The target was YsnE, a putative N-acetyltransferase from Rhodobacterales, and the sequence used may cover only one domain of it. The site centred on a strand near its N-terminus, flanked by a helix and a short loop.

Target sequence: MIQDCFTIDAITGPDTAVDLVLSRHFADMRAGSPEESCHVMTSQGLRNSGALLYALRDHSGEVCAVGALKPFKDGVELKSMHTVREKRGLGYGGAVLHSLLETAKFQGAKAAWLETGTQPGFAAARAMYFSAGFEECQPFGSYTADPLSTYMVLNLS

Starting minibinder, 87 residues: MARKIKLTKEQKKLLKAAYRAAKKAAKEKGLDYKKMKRALRESYRVEFPPFPKPILLLPSGQKVFISPKLTEEQIVDTLANAFRRAQ

This is the structural model for those sequences.
């Protein structure tokens, strides 16, 4: 599947390359709420909101994919899941997803929740989540029903 | 939780390649080989199905994925970049 060396690590300090990838993600993603739209622009903003961003970098050191964990109920919400356009189709998004789920499970999370788009441009993401065992669910937390959003949950117990 | 596991023949081969790459990175990129060697010796190998193996969980908490199909130079770059970020 993946034919490259890569690393996945938490982003705990300033990182211009990661912040650029986040700004691309924000441009692609419909903002969920005013508070969250401000946060998704930088890794520091995510940390201030209670989320921790992880980045996958290939052997050259380039950021290829990102994703964040945010505590929610007795588990986590997956946020800011994004694969750099030029790096799609190489399994990097899946690698980040599974690393985050293993981290969450190790930390005692009972479930993982996420929101993703319903539009054709998000079909690959939805397929990835279904393949990992996520199932559709009702809106959670402060989310409400939205024809452009689907909500998913995975039991980690 | 990362755990040490019994290494397969292929994993032992990749770990040897990682040590060679660390020595080369130290020489060519000005990194501390003794520090890198210690980190590799203390690393954990963890399976993350369905993802490719092997992986190293370095004492810094970083997860490093090494493919047997890569050149020594690619492995050197990966380890060097990971080690710099771990500082």
């Amino acid at each position: 599947m993946i034919q490259d060396c890569f690393t996945i690590d938490a982003i705990t300090g300033p990182d211009t390359a990661v912040d650029l990838v986040l700004s691309r993600h924000f441009a692609d993603m419909r903002a969920g709420s005013p508070e969250e739209s401000c946060h998704v622009m930088t890794s520091q903003g995510l940390r201030n909101s209670g989320a921790l961003l992880y980045a996958l970098r290939d052997h050259s050191g380039e950021v290829c994919a990102v994703g964040a964990l945010k505590p929610f109920k007795d588990g986590v919400e997956l946020k800011s899941m994004h694969t750099v356009r030029e790096k799609r189709g190489l399994g990097y998004g899946g690698a980040v997803l599974h690393s985050l789920l293993e981290t969450a499970k190790f930390q005692g999370a009972k479930a993982a929740w996420l929101e993703t788009g319903t539009q054709p441009g998000f079909a690959a993401a939805r397929a990835m989540y279904f393949s990992a065992g996520f199932e559709e669910c009702q809106p959670f937390g402060s989310y409400t029903a939205d024809p452009l959003s689907t909500y998913m949950v995975l039991n980690l117990s | 939780m990362a755990r040490k596991i019994k290494l397969t023949k292929e994993q032992k081969k990749l770990l040897k390649a990682a040590y060679r790459a660390a020595k080369k990175a130290a020489k060519e990129k000005g990194l501390d080989y003794k520090k890198m060697k210690r980190a590799l010796r203390e690393s954990y190998r963890v399976e993350f199905p369905p993802f490719p193996k092997p992986i190293l969980l370095l004492p810094s908490g970083q997860k490093v994925f090494i493919s047997p199909k890569l050149t020594e130079e690619q492995i050197v770059d990966t380890l060097a970049n990971a080690f710099r970020r771990a500082q």

All structures and binding effects described here were computed, and would have to be confirmed by experiment.

In the starting model, the binder's third strand paired with the target strand through backbone hydrogen bonds, from binder Lys63 to target Ile8 and from binder Phe65 to target Phe6. A binder loop carrying Phe48, Pro50 and Phe51 lay against the target helix around His98, while the binder's third helix reached target Thr7, Asp9 and His59. Each step was made on the running best and compared with it.

Step 1, V64T+L70Q+I75M, ranked lower than the start. Binder Val64 had rested on target Thr7, and Leu70 on target Gln3, Asp4 and Cys5, while Ile75 only grazed Cys5. The variant could not be placed reliably, so its new contacts were unknown. Making two hydrophobic side chains more polar may have loosened the packing, but no single substitution could be blamed.

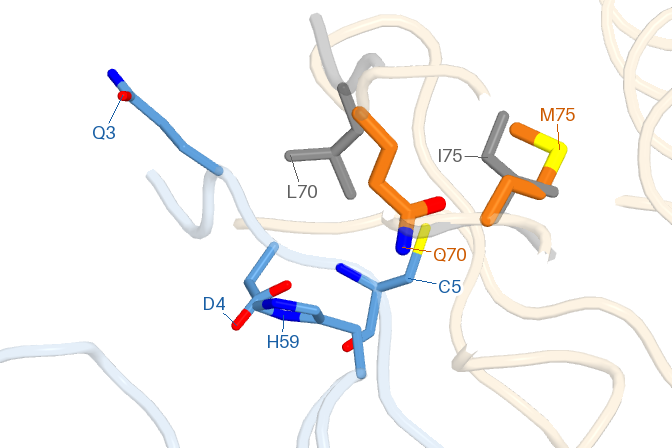
L70Q+I75M laid onto the earlier pose near target Gln3, Asp4, Cys5 and His59, with old side chains gray, new ones orange and target residues blue. In every panel, a dashed line is a polar contact in that particular model; only those that persist from model to model count as bonds in the text.

Step 2, M1V+R85P, was predicted to diminish binding. Binder Met1 had no lasting contact, but Arg85 in the third helix had hydrogen-bonded to target Thr7 and formed a salt bridge with target Asp9. Proline can do neither with its side chain and tends to disrupt helices, which made it the likelier cause, although no dependable complex emerged to show this.

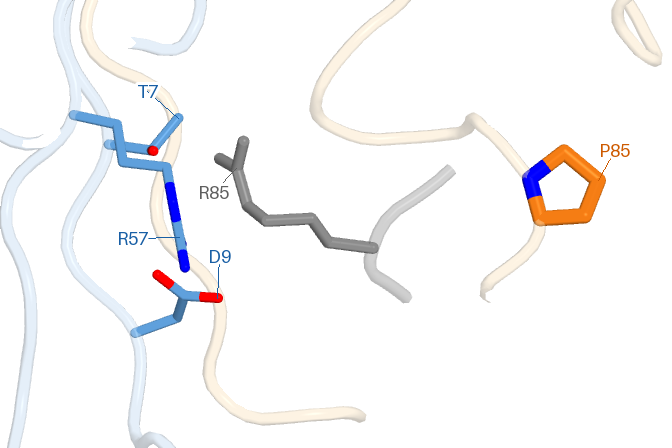
R85P laid onto the earlier pose, beside target Thr7, Asp9 and Arg57.

With P50S+F65W+T78I in step 3, the modelled interaction got weaker. Binder Pro50 had lain against target His98, Phe65 against target Phe6 and Ile8, and Thr78 against target Cys5, Phe6 and His59. Tryptophan may have been too bulky beside the paired strands, but three parts of the interface changed at once and the resulting arrangement was uncertain.

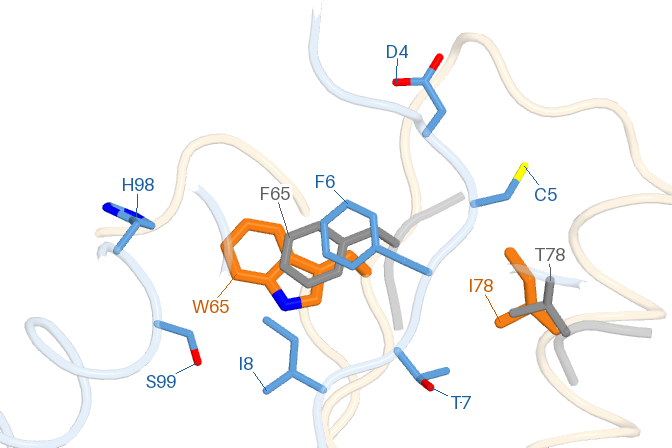
F65W+T78I with target Asp4 through Ile8, His98 and Ser99.

Step 4 made R85V alone, and it came out behind in the prediction, with no trustworthy pose. Binder Arg85 had sat close to target Arg57, a like charge, so removing it might have looked helpful. However, valine cannot replace the hydrogen bond to target Thr7 or the salt bridge to Asp9, and it suits a helix less well. Those costs apparently outweighed any relief from repulsion.

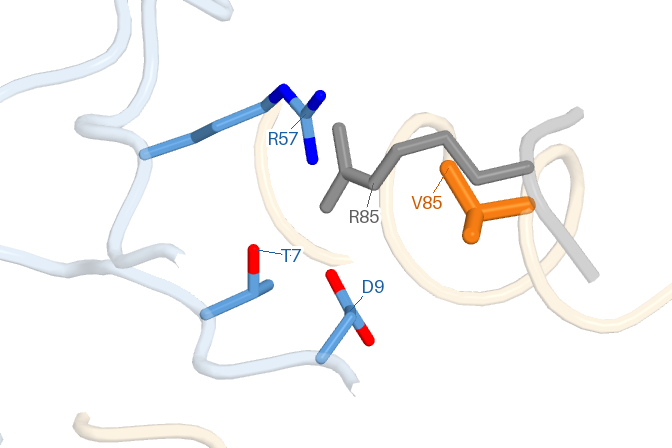
R85V with target Thr7, Asp9 and Arg57.

In step 5, F65N+K69R+R85V ranked lower than the start. Besides repeating the loss of Arg85, it put a small polar side chain where binder Phe65 had covered target Phe6 and Ile8. Binder Lys69 had only brushed target Gln3. The variant's placement was unresolved, and because R85V was already unfavorable alone, the step said little about the other two substitutions.

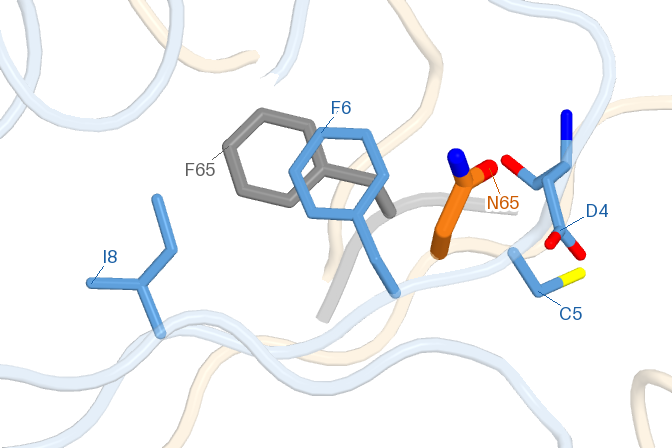
F65N laid onto the earlier pose, near target Asp4, Cys5, Phe6 and Ile8.

F51Y+K63L+N81S, step 6, weakened the modelled interaction. Binder Phe51 had touched target Met1, Gly94, Ala95 and His98. Binder Lys63 had hydrogen-bonded to target Ser99 and Thr103, and Asn81 to the backbone of target His59. Leucine cannot make lysine's side-chain bonds, and serine may be too short to stand in for asparagine, but without a credible pose these remained guesses.

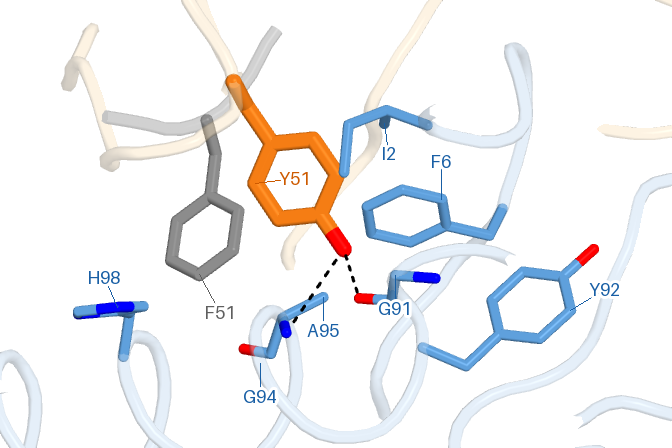
F51Y among target Ile2, Phe6, Gly94, Ala95 and His98.

Step 7, K63F alone, was predicted to boost binding greatly and became the running best. Binder Phe63 kept the backbone hydrogen bond to target Ile8, and in place of lysine's side-chain hydrogen bonds it packed against target Ile8, Ser99 and Glu102. Elsewhere, binder Tyr44 reached target Phe106 and Phe51 gained target Ile2 and Phe6, while binder Val64, Phe65 and Ile66 lost their respective contacts with target Thr7, Ile8 and Cys5.

The space between the target's strand and helix probably suited a broad nonpolar ring better than a charge, which is costly to take out of water. Leucine had not rescued step 6, so either hydrophobicity alone was insufficient or the accompanying substitutions had masked its benefit.

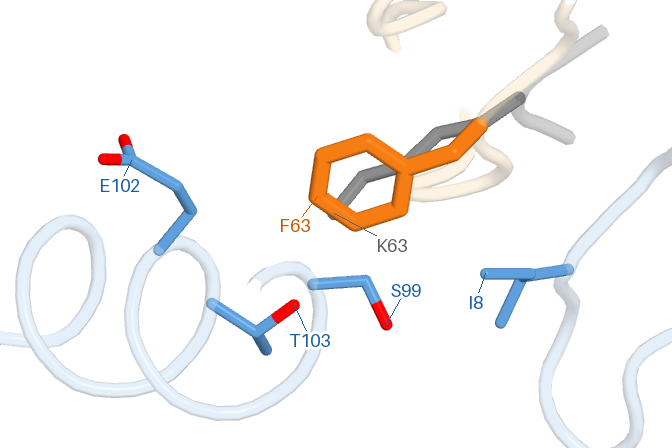
K63F with target Ile8, Ser99, Glu102 and Thr103.

Step 8 added F65V+K69N to the K63F design and came out far behind in the prediction. Binder Val65 kept the backbone bond and packing with target Phe6, but did not reach target Ile2 as Phe65 had in the running best. Binder Asn69 lost lysine's contact with target Gln3, and nearby Ser67 and Leu70 came away from target Cys5 and His59, respectively. The shorter side chain at 65 was a plausible cause, though K69N may have contributed. Keeping the strands paired was evidently not enough.

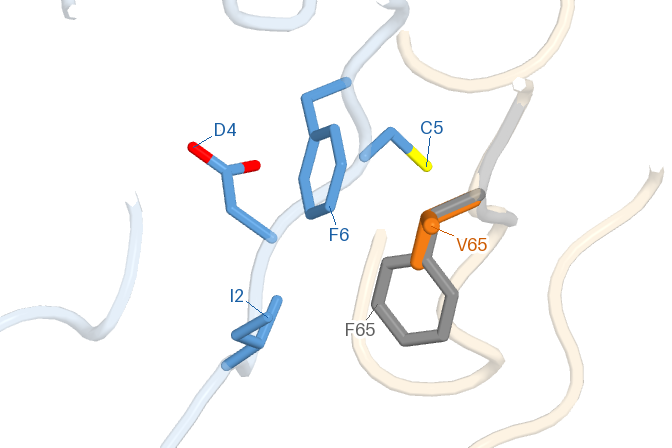
F65V with target Ile2, Asp4, Cys5 and Phe6.

For step 9, F48N+K69Y+R85K, the modelled interaction got much weaker, and no reliable pose was found. Binder Phe48 had spread across His98, Ser99 and Glu102 of the target helix, a surface that asparagine would cover poorly. Lysine at 85 kept the charge but lacked arginine's branched head, which had engaged target Thr7 and Asp9 together. Either loss could have mattered, as could replacing binder Lys69 next to target Gln3.

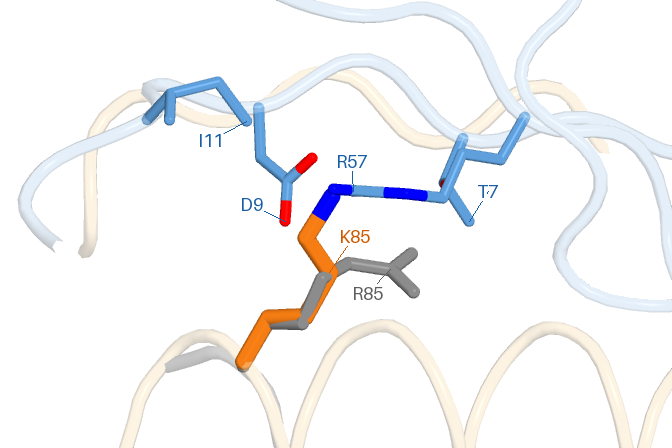
R85K laid onto the earlier pose, near target Thr7, Asp9, Ile11 and Arg57.

Step 10, P50G+F65Y, ranked higher, and both substitutions were carried forward. Binder Tyr65 preserved what phenylalanine had done, packing against target Ile2 and Phe6 and bonding to the Phe6 backbone. Gly50 gave up proline's contact with target His98, while binder Phe48 gained target Ala95 and Thr78 gained target Phe6. A more flexible loop may have let Phe48 settle further along the helix, but the two substitutions were never separated, and no new hydrogen bond appeared for the tyrosine hydroxyl.

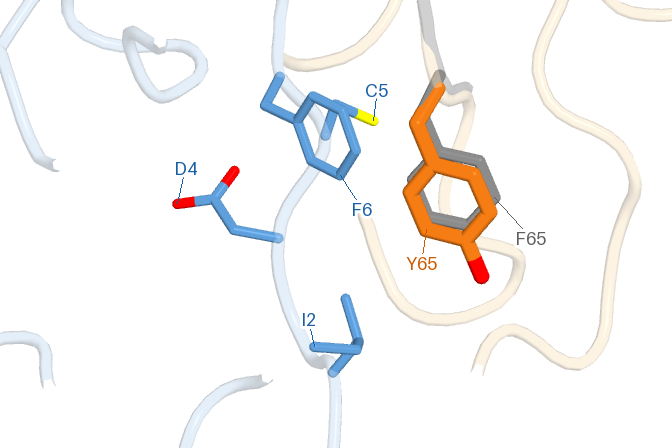
F65Y with target Ile2, Asp4, Cys5 and Phe6.

F63R+I66M+K69R, in step 11, was predicted to diminish binding sharply. Binder Ile66 had barely reached target Cys5 and Lys69 had no persistent contact by then, so suspicion fell on position 63. Arginine put a charge back where the ring had lain against target Ile8, Ser99 and Glu102. That reading agreed with step 7, although this variant could not be positioned with any certainty.

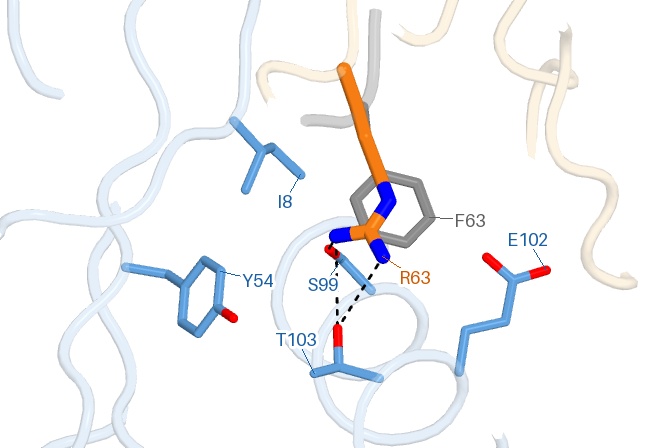
F63R with target Ile8, Tyr54, Ser99, Glu102 and Thr103.

Step 12, S67A, left predicted binding about the same and was not kept. Binder Ser67, in the loop after the third strand, had hydrogen-bonded to the backbone of target Gln3. Alanine lost that bond but still touched target Asp4 and Cys5. The bond seemed to add little, as often happens when water can satisfy the same groups.

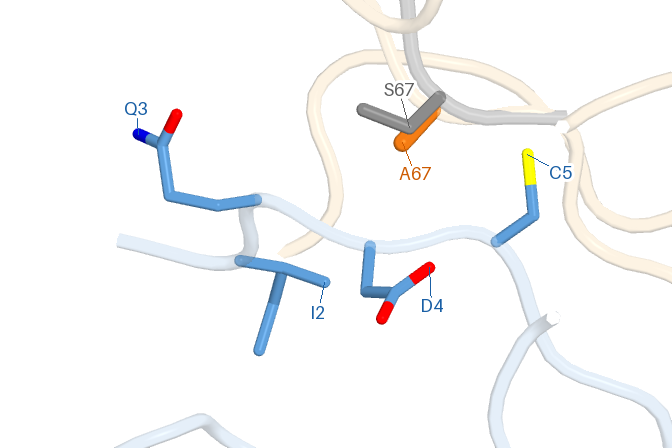
S67A with target Ile2, Gln3, Asp4 and Cys5.

In step 13, A82N ranked far lower. Binder Ala82, in the third helix, had scarcely met target Thr7, whereas asparagine pressed against it. Binder Thr78 gained target His59, but Tyr44 and Leu57 of the binder both lost target Phe106. The larger polar side chain may have acted as a wedge, shifting the binder away from hydrophobic packing on the target helix. An added local contact can come at a cost elsewhere.

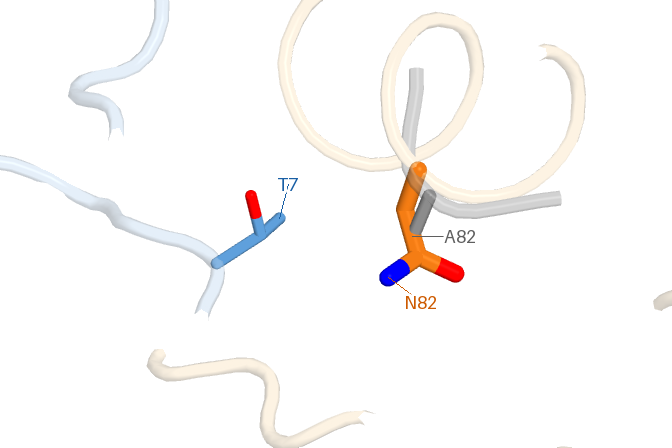
A82N beside target Thr7.

L70A, step 14, came out ahead in the prediction and joined the running best. Binder Leu70 had lain across target Gln3, Asp4 and Cys5, while alanine only skimmed Cys5, so the contacts alone did not explain the gain. Perhaps a bulky hydrophobic group fitted poorly against this largely polar loop. Glutamine, tried with other substitutions in step 1, would have retained much of that bulk.

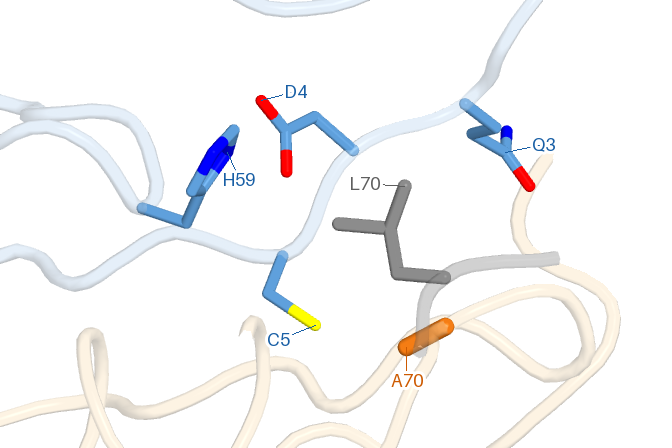
L70A with target Gln3, Asp4, Cys5 and His59.

With F51L+K53G+P54L in step 15, the modelled interaction got stronger, and all three were kept. Binder Phe51 had been touching target Gln3, Phe6 and Ala95, whereas Leu51 sat on the hydrophobic pair Ile2 and Phe6. Binder Asp77 also gained a contact with target His59. Positions 53 and 54 made no sustained contact before or after, so any effect from them probably came through the shape of the binder's loop and second strand. Leucine may have fitted the patch better, but its share was not isolated.

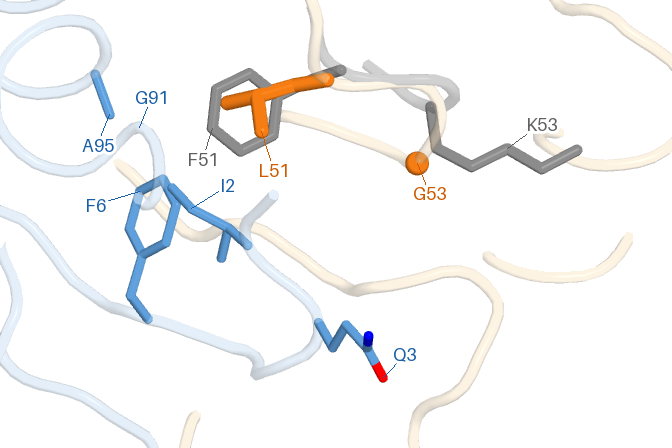
F51L+K53G with target Ile2, Gln3, Phe6, Gly91 and Ala95.

Step 16, Q74Y, ranked about level with the running best and was not carried forward. Binder Gln74, in the third helix, had leaned on target His59, and tyrosine kept that contact while also reaching target Asp4. Laying a ring against a charged loop residue presumably offered little net benefit.

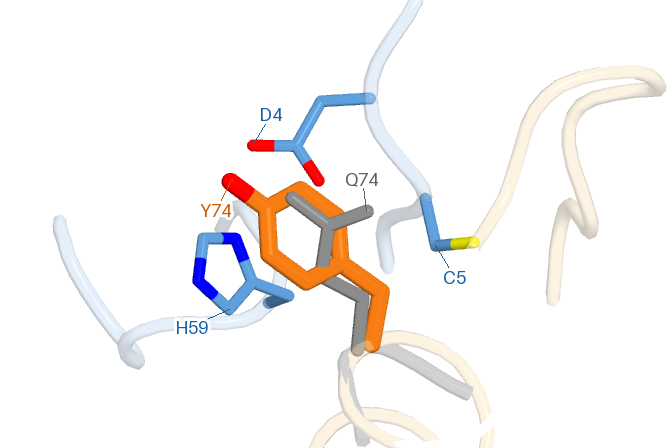
Q74Y with target Asp4, Cys5 and His59.

In step 17, M1E made no appreciable difference to predicted binding, and the running best stayed. Binder Met1 had touched target Lys105, but glutamate formed no stable contact despite its complementary charge. A chain end may be too mobile to hold a salt bridge.

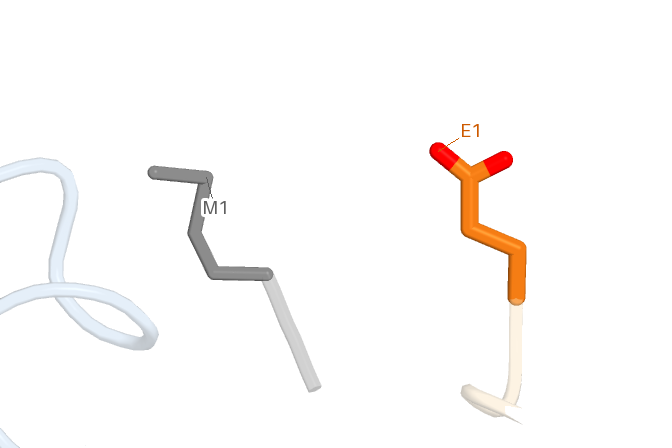
M1E with the old binder laid onto the new pose and no target residue close enough to be drawn.

The best design overall was the one from step 15, carrying P50G+F51L+K53G+P54L+K63F+F65Y+L70A. It ranked far higher than the start, and its interface was predicted with confidence.

Final sequence: MARKIKLTKEQKKLLKAAYRAAKKAAKEKGLDYKKMKRALRESYRVEFPGLPGLILLLPSGQFVYISPKATEEQIVDTLANAFRRAQ

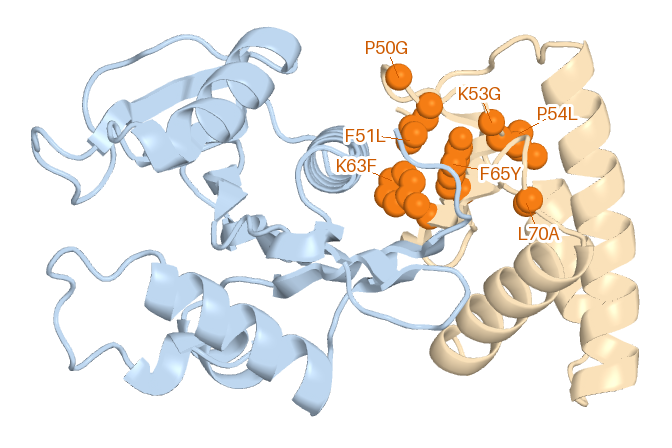
The whole final complex, with the target pale blue, the binder pale orange and the side chains that differ from the start as orange spheres.

The predictions favored a binder strand paired with the backbone of target Phe6 and Ile8 and carrying two aromatic side chains. The clearest preference was for phenylalanine at binder position 63, against target Ile8, Ser99 and Glu102. At 65, phenylalanine or tyrosine covered target Ile2 and Phe6, while variants with valine, asparagine or tryptophan fell behind, always alongside other substitutions. Around this core, the best design had binder Phe48 on the target helix, Leu51 on target Ile2 and Phe6, and Tyr44 on target Phe106.

On the polar side of the site, the predictions favored keeping binder Arg85 for target Thr7 and Asp9, with Asn81 bonded to the backbone of target His59 in the best model, and a small alanine at binder positions 70 and 82. They argued against a positive charge at 63, a larger polar residue at 82 and the loss of arginine at 85, and were largely indifferent to the single substitutions tried at binder positions 1, 67 and 74.